# Nanobody mutations against a NifU-like protein

The target is a NifU-like protein from Bacillota: MNEHDKHHAEKEVLDSLHGKYSETVIDHAKNPRNLGSLPKSDGFAQSMSAECGDTLSMWVSVQNDTITRATFWTDGCVPTLASGSITTVLAKGRSVQEAKSISKDEIMEALGGLPEVHEHCAEWAAETLNMAIEDYLELARIKRKNLT

The starting nanobody binder, numbered sequentially like the target: DVQLVESGGGLVQPGGSLRLSCAASGRIYIQPFIGWFRQAPGKEREFVVAIFVGGSTKDAVSLEGRFTISRDNAKNTVYLQINSLRPEDTAVYYCASGAPTRVGGPPTVEDVDYWGQGTLVTVSS

Modelled complex:
């Protein structure tokens, strides 16, 4: 099987999902923003779903109490890809406290909705981002303590 | 920071086998994949095989399954088992870690955040 056949099959799968998902969800699943790791990030979290074994990872960089970069990776399906992608877009430029407030509902609104059975993916993305921010806060607390 | 140190390279006969090791230090677990690339003389560095944080693996189809990766999380070490060695397999083998930046397809050089210094495998003709 050559690379052209693989690419064609993947496109057909995404196109066949058009009736299930908004254009925004399909766009973010097909062209995820900020996909990848972030070397020397300030905070990191990885969540694993006990039910399916999928993984969602998020990295954040922080300067002057502001999220300057956010990236993600997942081996999950379309709604997890889209949720992770849009969450990193929403987080960039927010203060640490504002980014911690990014909710399931905000992610859902930005995506144009998700099928009810997949709404938990938006919550999972919000929770994973919050965990990455908490990792940053804990590391910052340790660094401050060591300087005193 | 992540540091990767390869070992196990050397001279082998065609049809033989070799096992390479990559010892990792630092926060290796934050990288979605760790795996192997190789660079033959006069060629570009190419993907061989990787293992992902969820345990799945991906190998280059052109290598016909002769390259197998495994991981020992307790030792922070990954292994490359190379079987049925051919002269074409002569290359410097690099341990690598990173994250895919596009959906679909194998890891590419551009996806790699950390490289080892490489270990030479020579298959005699």
């Amino acid at each position: 099987m050559n690379e052209h056949d693989k690419h064609h099959a993947e496109k057909e799968v995404l196109d066949s999902l058009h009736g299930k998902y908004s254009e925004t969800v399909i766009d973010h699943a097909k062209n995820p923003r900020n996909l990848g790791s972030l070397p020397k990030s300030d905070g990191f979290a990885q969540s694993m779903s006990a039910e399916c074994g999928d993984t969602l990872s998020m990295w954040v960089s922080v300067q002057n109490d502001t999220i300057t970069r956010a990236t993600f990776w997942t081996d999950g399906c379309v709604p997890t890809l889209a949720s992770g992608s849009i969450t990193t877009v929403l987080a960039k430029g927010r203060s640490v406290q504002e980014a911690k407030s990014i909710s399931k509902d905000e992610i859902m609104e930005a995506l144009g909705g998700l099928p009810e059975v997949h709404e938990h993916c938006a919550e999972w993305a919000a929770e994973t981002l919050n965990m990455a921010i908490e990792d940053y806060l804990e590391l910052a607390r340790i660094k401050r303590k060591n300087l005193t | 920071d992540v540091q990767l140190v390869e070992s196990g390279g050397g001279l082998v006969q065609p049809g033989g086998s070799l096992r390479l090791s990559c010892a990792a230090s630092g926060r290796i677990y934050i990288q979605p994949f760790i795996g192997w690339f190789r660079q033959a003389p006069g060629k570009e560095r190419e993907f061989v095989v990787a293992i992902f944080v969820g345990g799945s693996t991906k190998d280059a189809v052109s290598l016909e399954g002769r390259f197998t990766i495994s991981r020992d999380n307790a030792k922070n070490t990954v292994y490359l088992q190379i079987n049925s060695l051919r002269p074409e397999d002569t290359a410097v083998y690099y341990c690598a870690s990173g994250a895919p930046t596009r959906v679909g397809g194998p890891p590419t050089v551009e996806d790699v955040d950390y490289w080892g210094q490489g270990t030479l495998v020579t298959v005699s003709s």

Every structure and binding outcome here is computed, not measured.

## Step 1: P100→W

Q: Is the binder mutation P100→W predicted to outperform the incumbent, here the starting design?

A: No, it underperforms badly. P100 in CDR3 packs against target W73; with tryptophan, no reliable complex emerges. The larger ring may not fit, or the loop may need proline's rigidity.

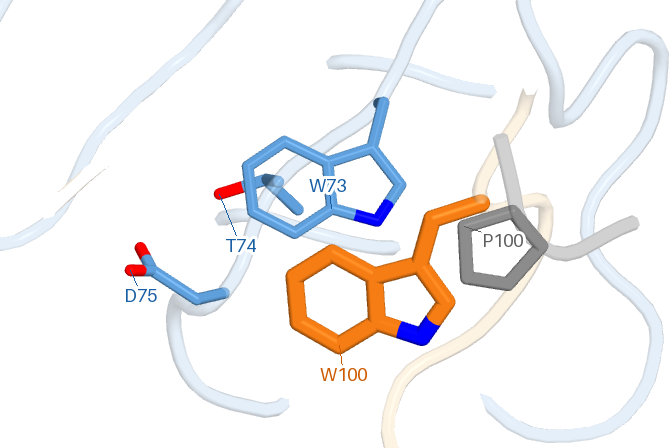
P100→W laid onto the earlier pose near target W73, T74 and D75, with the old side chain gray, the new orange and target residues blue. Dashes in these pictures mark polar contacts in a single prediction; only those that persist from model to model count as bonds in the text.

## Step 2: P32→L + G54→Q

Q: Is predicted binding worse or better with P32→L + G54→Q?

A: Much worse. Binder P32 in CDR1 rests on target W59 and W73, while G54 in CDR2 grazes target D75. The variant's placement is uncertain, and either mutation could be responsible.

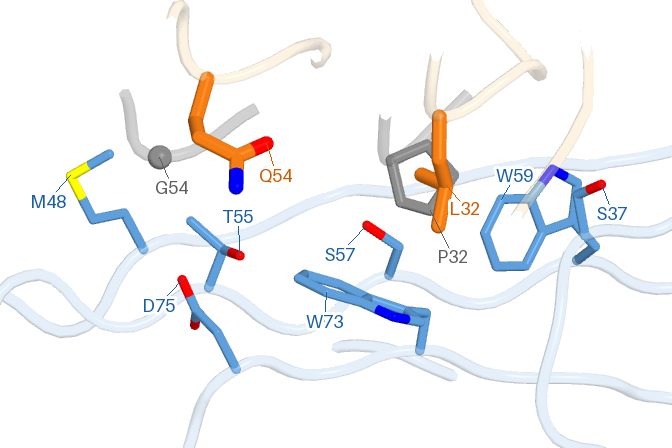
P32→L + G54→Q near target W59, W73 and D75.

## Step 3: I30→K

Q: Is I30→K predicted to be affinity-enhancing, affinity-reducing or affinity-neutral?

A: Affinity-enhancing, and it becomes the incumbent. In CDR1, isoleucine packs on target F44, whereas lysine only brushes target F44 and Q46. These contacts do not explain the gain, though a charged tip may suit a partly exposed position.

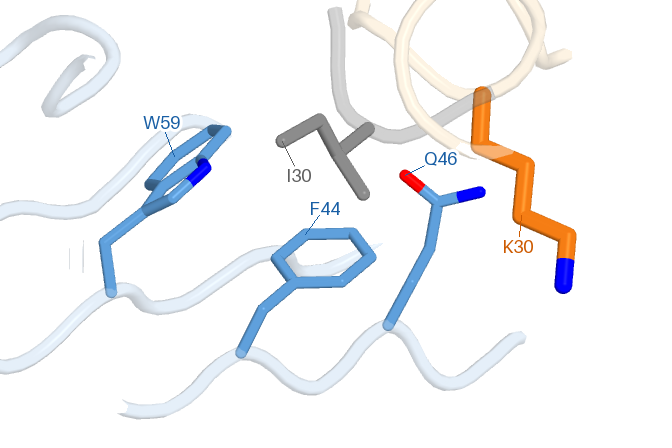
I30→K beside target F44, Q46 and W59.

## Step 4: A99→V + D113→N

Q: Compared with the incumbent, does A99→V + D113→N improve predicted binding?

A: No, it declines sharply. In CDR3, A99 lies against target G36 and S37, and D113 hydrogen-bonds to target S37 and packs on P39. No dependable pose remains. Added bulk or lost charge could disturb the fit against this target loop.

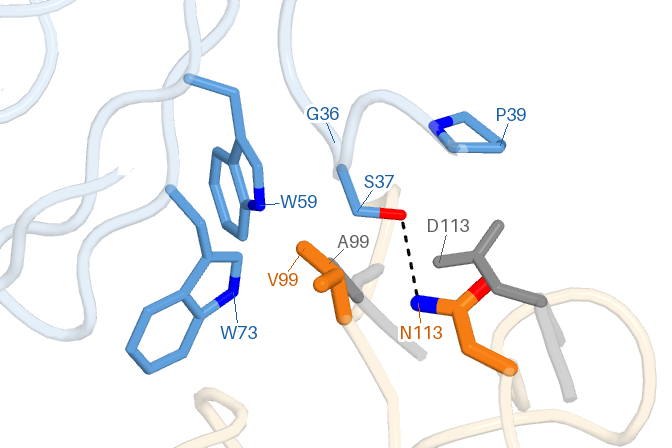
A99→V + D113→N near target G36, S37 and P39.

## Step 5: D113→L

Q: Should D113→L outperform the incumbent in predicted binding?

A: No, it underperforms. Leucine packs on target S37 and P39, but its side chain cannot hydrogen-bond. Binder V103 also loses target P32 and L81. New contacts from binder K30 and Q31, to target Q46, F44 and W59, apparently fail to compensate.

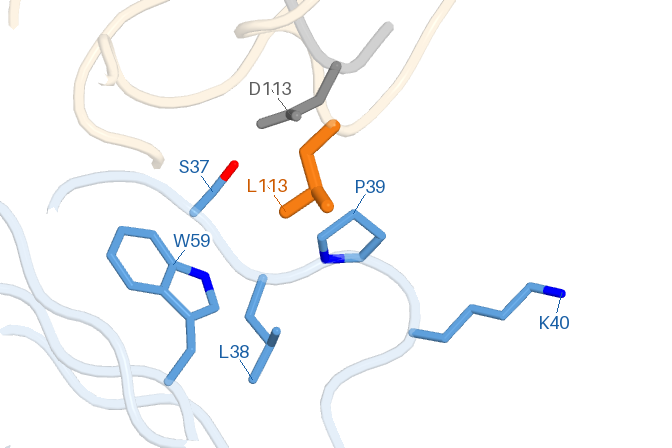
D113→L beside target S37 and P39.

## Step 6: P32→W + V53→I

Q: Does modelled binding get worse or better with P32→W + V53→I?

A: Far worse. Binder P32 sits on target W59 and W73, and V53 in CDR2 on target Q46, T55 and W73. The variant finds no convincing placement. Both side chains grow, so crowding around W73 is plausible.

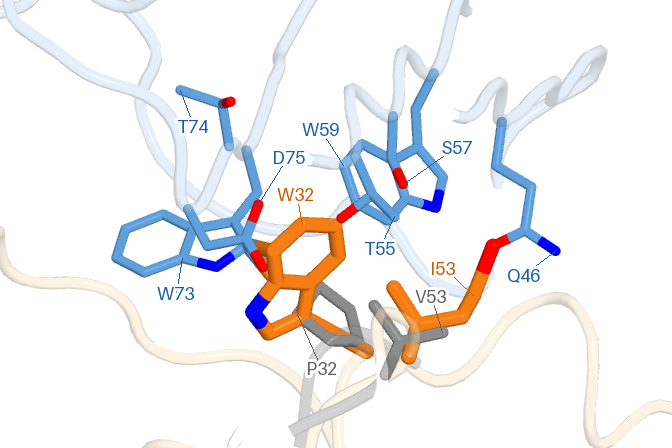
P32→W + V53→I near target T55, W59 and W73.

## Step 7: F52→V + T101→Y

Q: How would you categorise F52→V + T101→Y by predicted affinity?

A: Strongly affinity-reducing. F52 in CDR2 packs on target W73, while T101 in CDR3 skims target L35 and G36. The variant's pose is unresolved. Losing aromatic packing could explain this, but so could tyrosine's bulk.

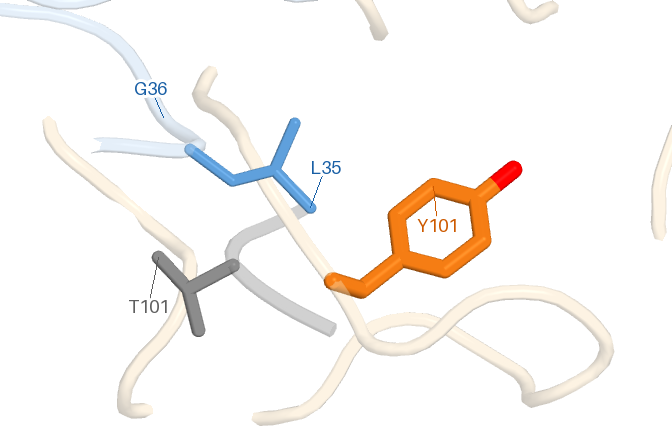
T101→Y laid onto the earlier pose near target L35 and G36.

## Step 8: V53→L + G54→R

Q: Is binding expected to improve on the incumbent's with V53→L + G54→R?

A: No, it declines. Binder L53 keeps target W73 but loses valine's contacts with Q46 and T55. Where glycine hardly touches, arginine forms salt bridges with target D54 and D75 and hydrogen bonds to the backbone of target C52 and G53. Attractive charge pairs do not guarantee a gain.

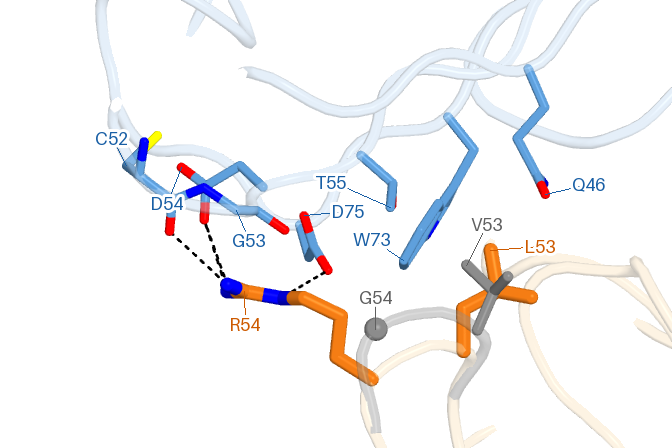
V53→L + G54→R among target D54, T55, W73 and D75.

## Step 9: P100→A

Q: Does P100→A outperform the incumbent in the prediction?

A: No, it falls far short. Removing the proline that meets target W73 leaves no trustworthy pose. Since smaller and larger replacements both lose, proline's particular shape or backbone constraint probably matters.

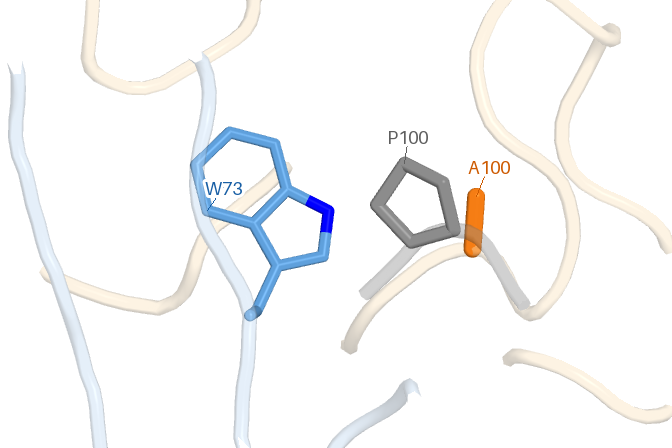
P100→A beside target W73.

## Step 10: V103→L + Y114→R

Q: With V103→L + Y114→R, is computed binding worse or better?

A: Worse. In CDR3, leucine retains valine's packing on target P32 and L81. Tyrosine lightly touches target P39 and K40; arginine reaches only K40, a like charge. Binder D113 also loses its hydrogen bond to target S37, which may contribute.

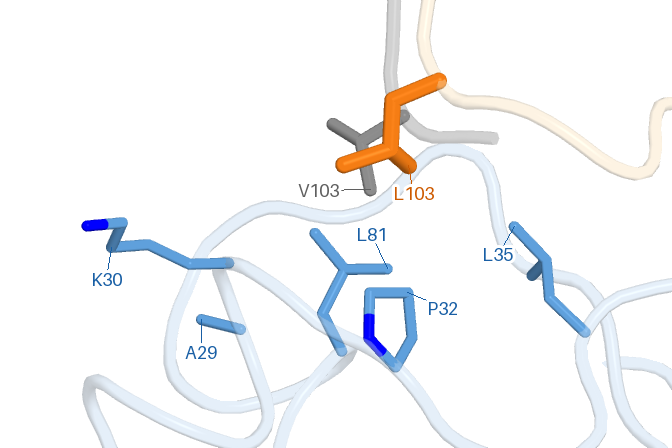
V103→L near target P32, L35 and L81.

## Step 11: F52→M + G54→N

Q: Does the prediction class F52→M + G54→N as enhancing, reducing or neutral for affinity?

A: Strongly reducing. Methionine makes only glancing contact with target W73, where phenylalanine packs, and asparagine just grazes target D75. Binder V103 also loses target P32. Weaker aromatic packing is a plausible cause, though not isolated here.

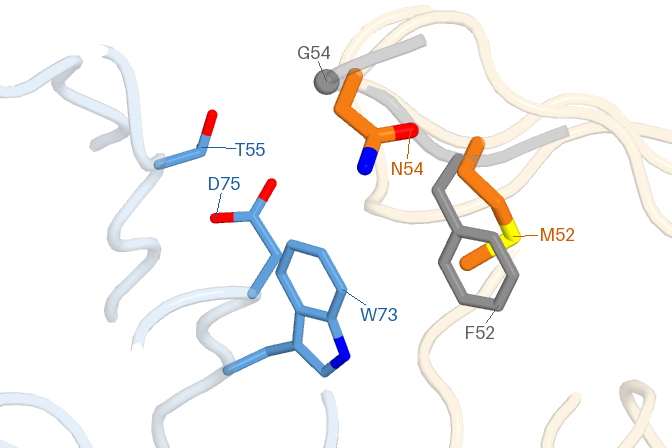
F52→M + G54→N near target T55, W73 and D75.

## Step 12: D113→S + Y114→R

Q: Against the incumbent, has predicted binding improved with D113→S + Y114→R?

A: No, it has dropped steeply. Binder D113 and Y114 border target S37, P39 and K40, and the variant cannot be placed with confidence. Removing a negative charge and adding a positive one near K40 may be unfavorable.

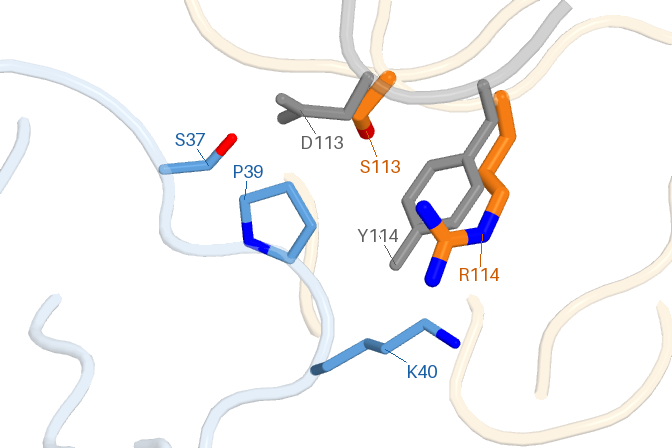
D113→S + Y114→R near target S37, P39 and K40.

## Step 13: G54→L

Q: Is G54→L expected to outperform the incumbent at binding?

A: No, it underperforms by a wide margin. Binder G54 scarcely contacts target T55 and D75, yet this mutation alone leaves the pose in doubt. With polar and charged replacements also in losing variants, CDR2 may need glycine's backbone freedom.

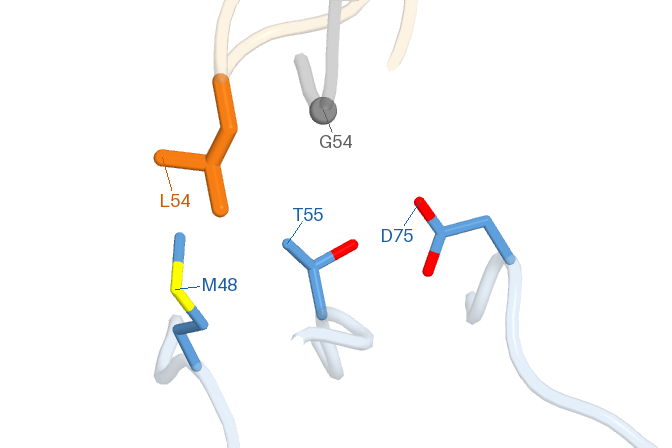
G54→L near target M48, T55 and D75.

## Step 14: R102→K + V103→W

Q: Is binding predicted to be worse or better with R102→K + V103→W?

A: Worse. In CDR3, lysine brushes target L35 just as arginine does. Tryptophan keeps target L81 but trades target P32 for T74 and D75, perhaps because it outgrows valine's niche.

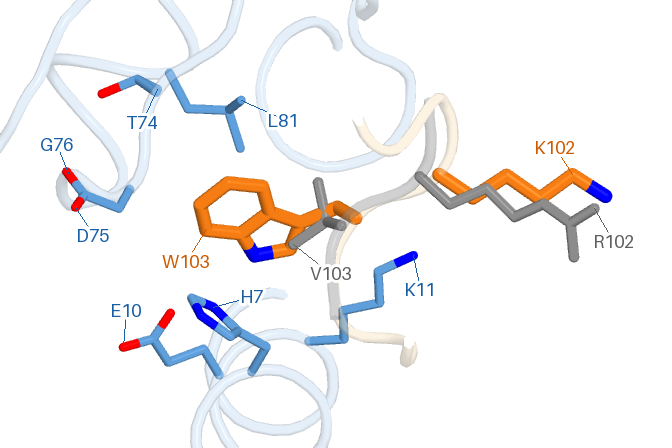
R102→K + V103→W near target T74, D75 and L81.

## Step 15: Y29→D + P106→A

Q: Which predicted affinity category fits Y29→D + P106→A?

A: Affinity-enhancing, making this the incumbent. Binder Y29 in CDR1 has no stable target contact by now, and aspartate lightly touches target F44 and Q46. CDR3 position 106 has no steady contact either way. Binder K30 gains a hydrogen bond to target S41, suggesting an indirect benefit from either or both mutations.

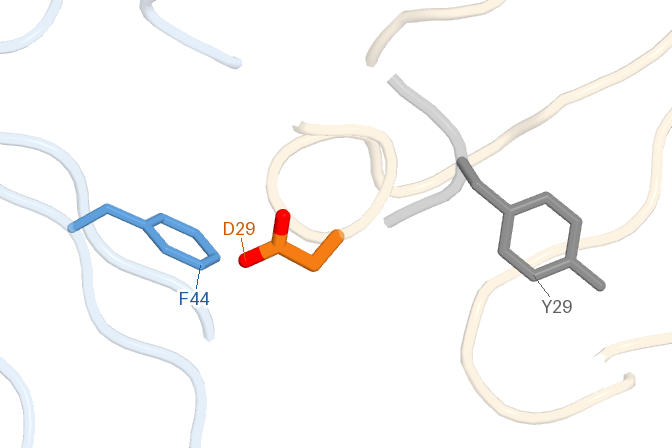
Y29→D near target F44, with the old binder laid onto the new pose.

## Step 16: F52→I + G54→T

Q: Relative to the incumbent, does F52→I + G54→T improve modelled binding?

A: No, it declines greatly. The binder gives up both the aromatic ring on target W73 and the glycine near target T55 and D75, and no credible pose results. Both replacements branch near the backbone, which may strain CDR2.

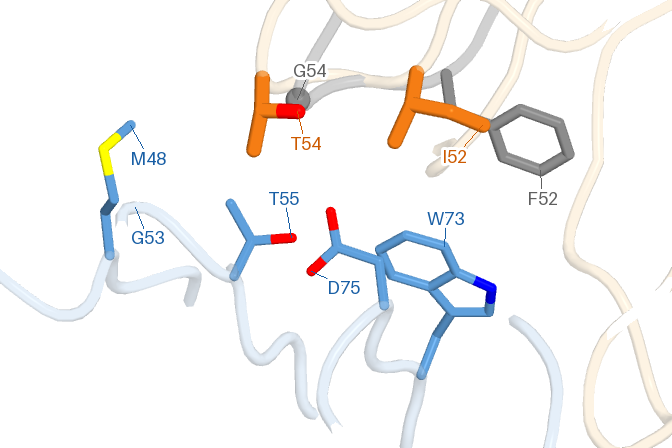
F52→I + G54→T near target T55, W73 and D75.

## Step 17: I28→T + Q31→E

Q: Is I28→T + Q31→E predicted to outperform the incumbent?

A: Yes, it outperforms and is kept. In CDR1, neither residue at 28 steadily contacts the target, and position 31 shifts its faint contact from target S37 to P39. Binder framework residue D1 gains a salt bridge with target K40. That may help, but neither mutation can be credited alone.

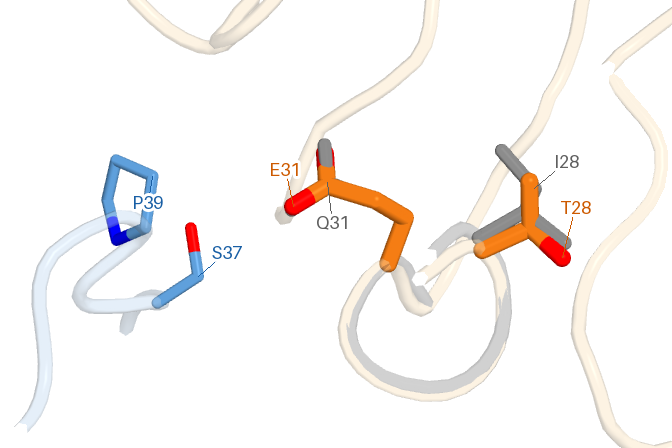
I28→T + Q31→E near target S37 and P39.

## The final design and what the target wants

The overall best carries I28→T + Y29→D + I30→K + Q31→E + P106→A. It has a confidently modelled interface and is predicted to bind far better than the start.

Its sequence: DVQLVESGGGLVQPGGSLRLSCAASGRTDKEPFIGWFRQAPGKEREFVVAIFVGGSTKDAVSLEGRFTISRDNAKNTVYLQINSLRPEDTAVYYCASGAPTRVGGAPTVEDVDYWGQGTLVTVSS

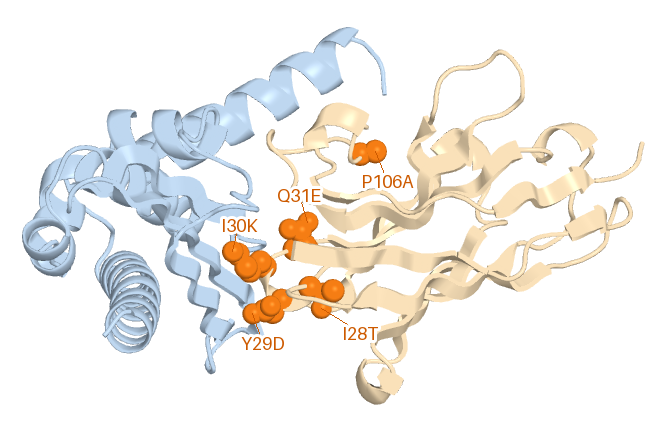
The final complex, with the target pale blue, the binder pale orange and side chains that differ from the start as orange spheres.

The predictions favor preserving the cluster around target W73: binder prolines at 32 and 100, aromatic F52 and compact V53, with glycine next door at 54. They also favor small A99 against target G36 and S37, V103 against target P32 and L81, D113 hydrogen-bonding to target S37, and Y114 on target P39. Only positions 54, 100 and 113 among these are tested singly.

In CDR1, the predictions favor polar or charged side chains at 28 to 31. Binder K30 ends up hydrogen-bonding to target S41, packing on F44 and making a backbone hydrogen bond to W59, while binder D1 pairs with target K40.

For predicted binding, avoid extra bulk around target W73, replacing binder G54 or P100, and removing the binder's acid at 113.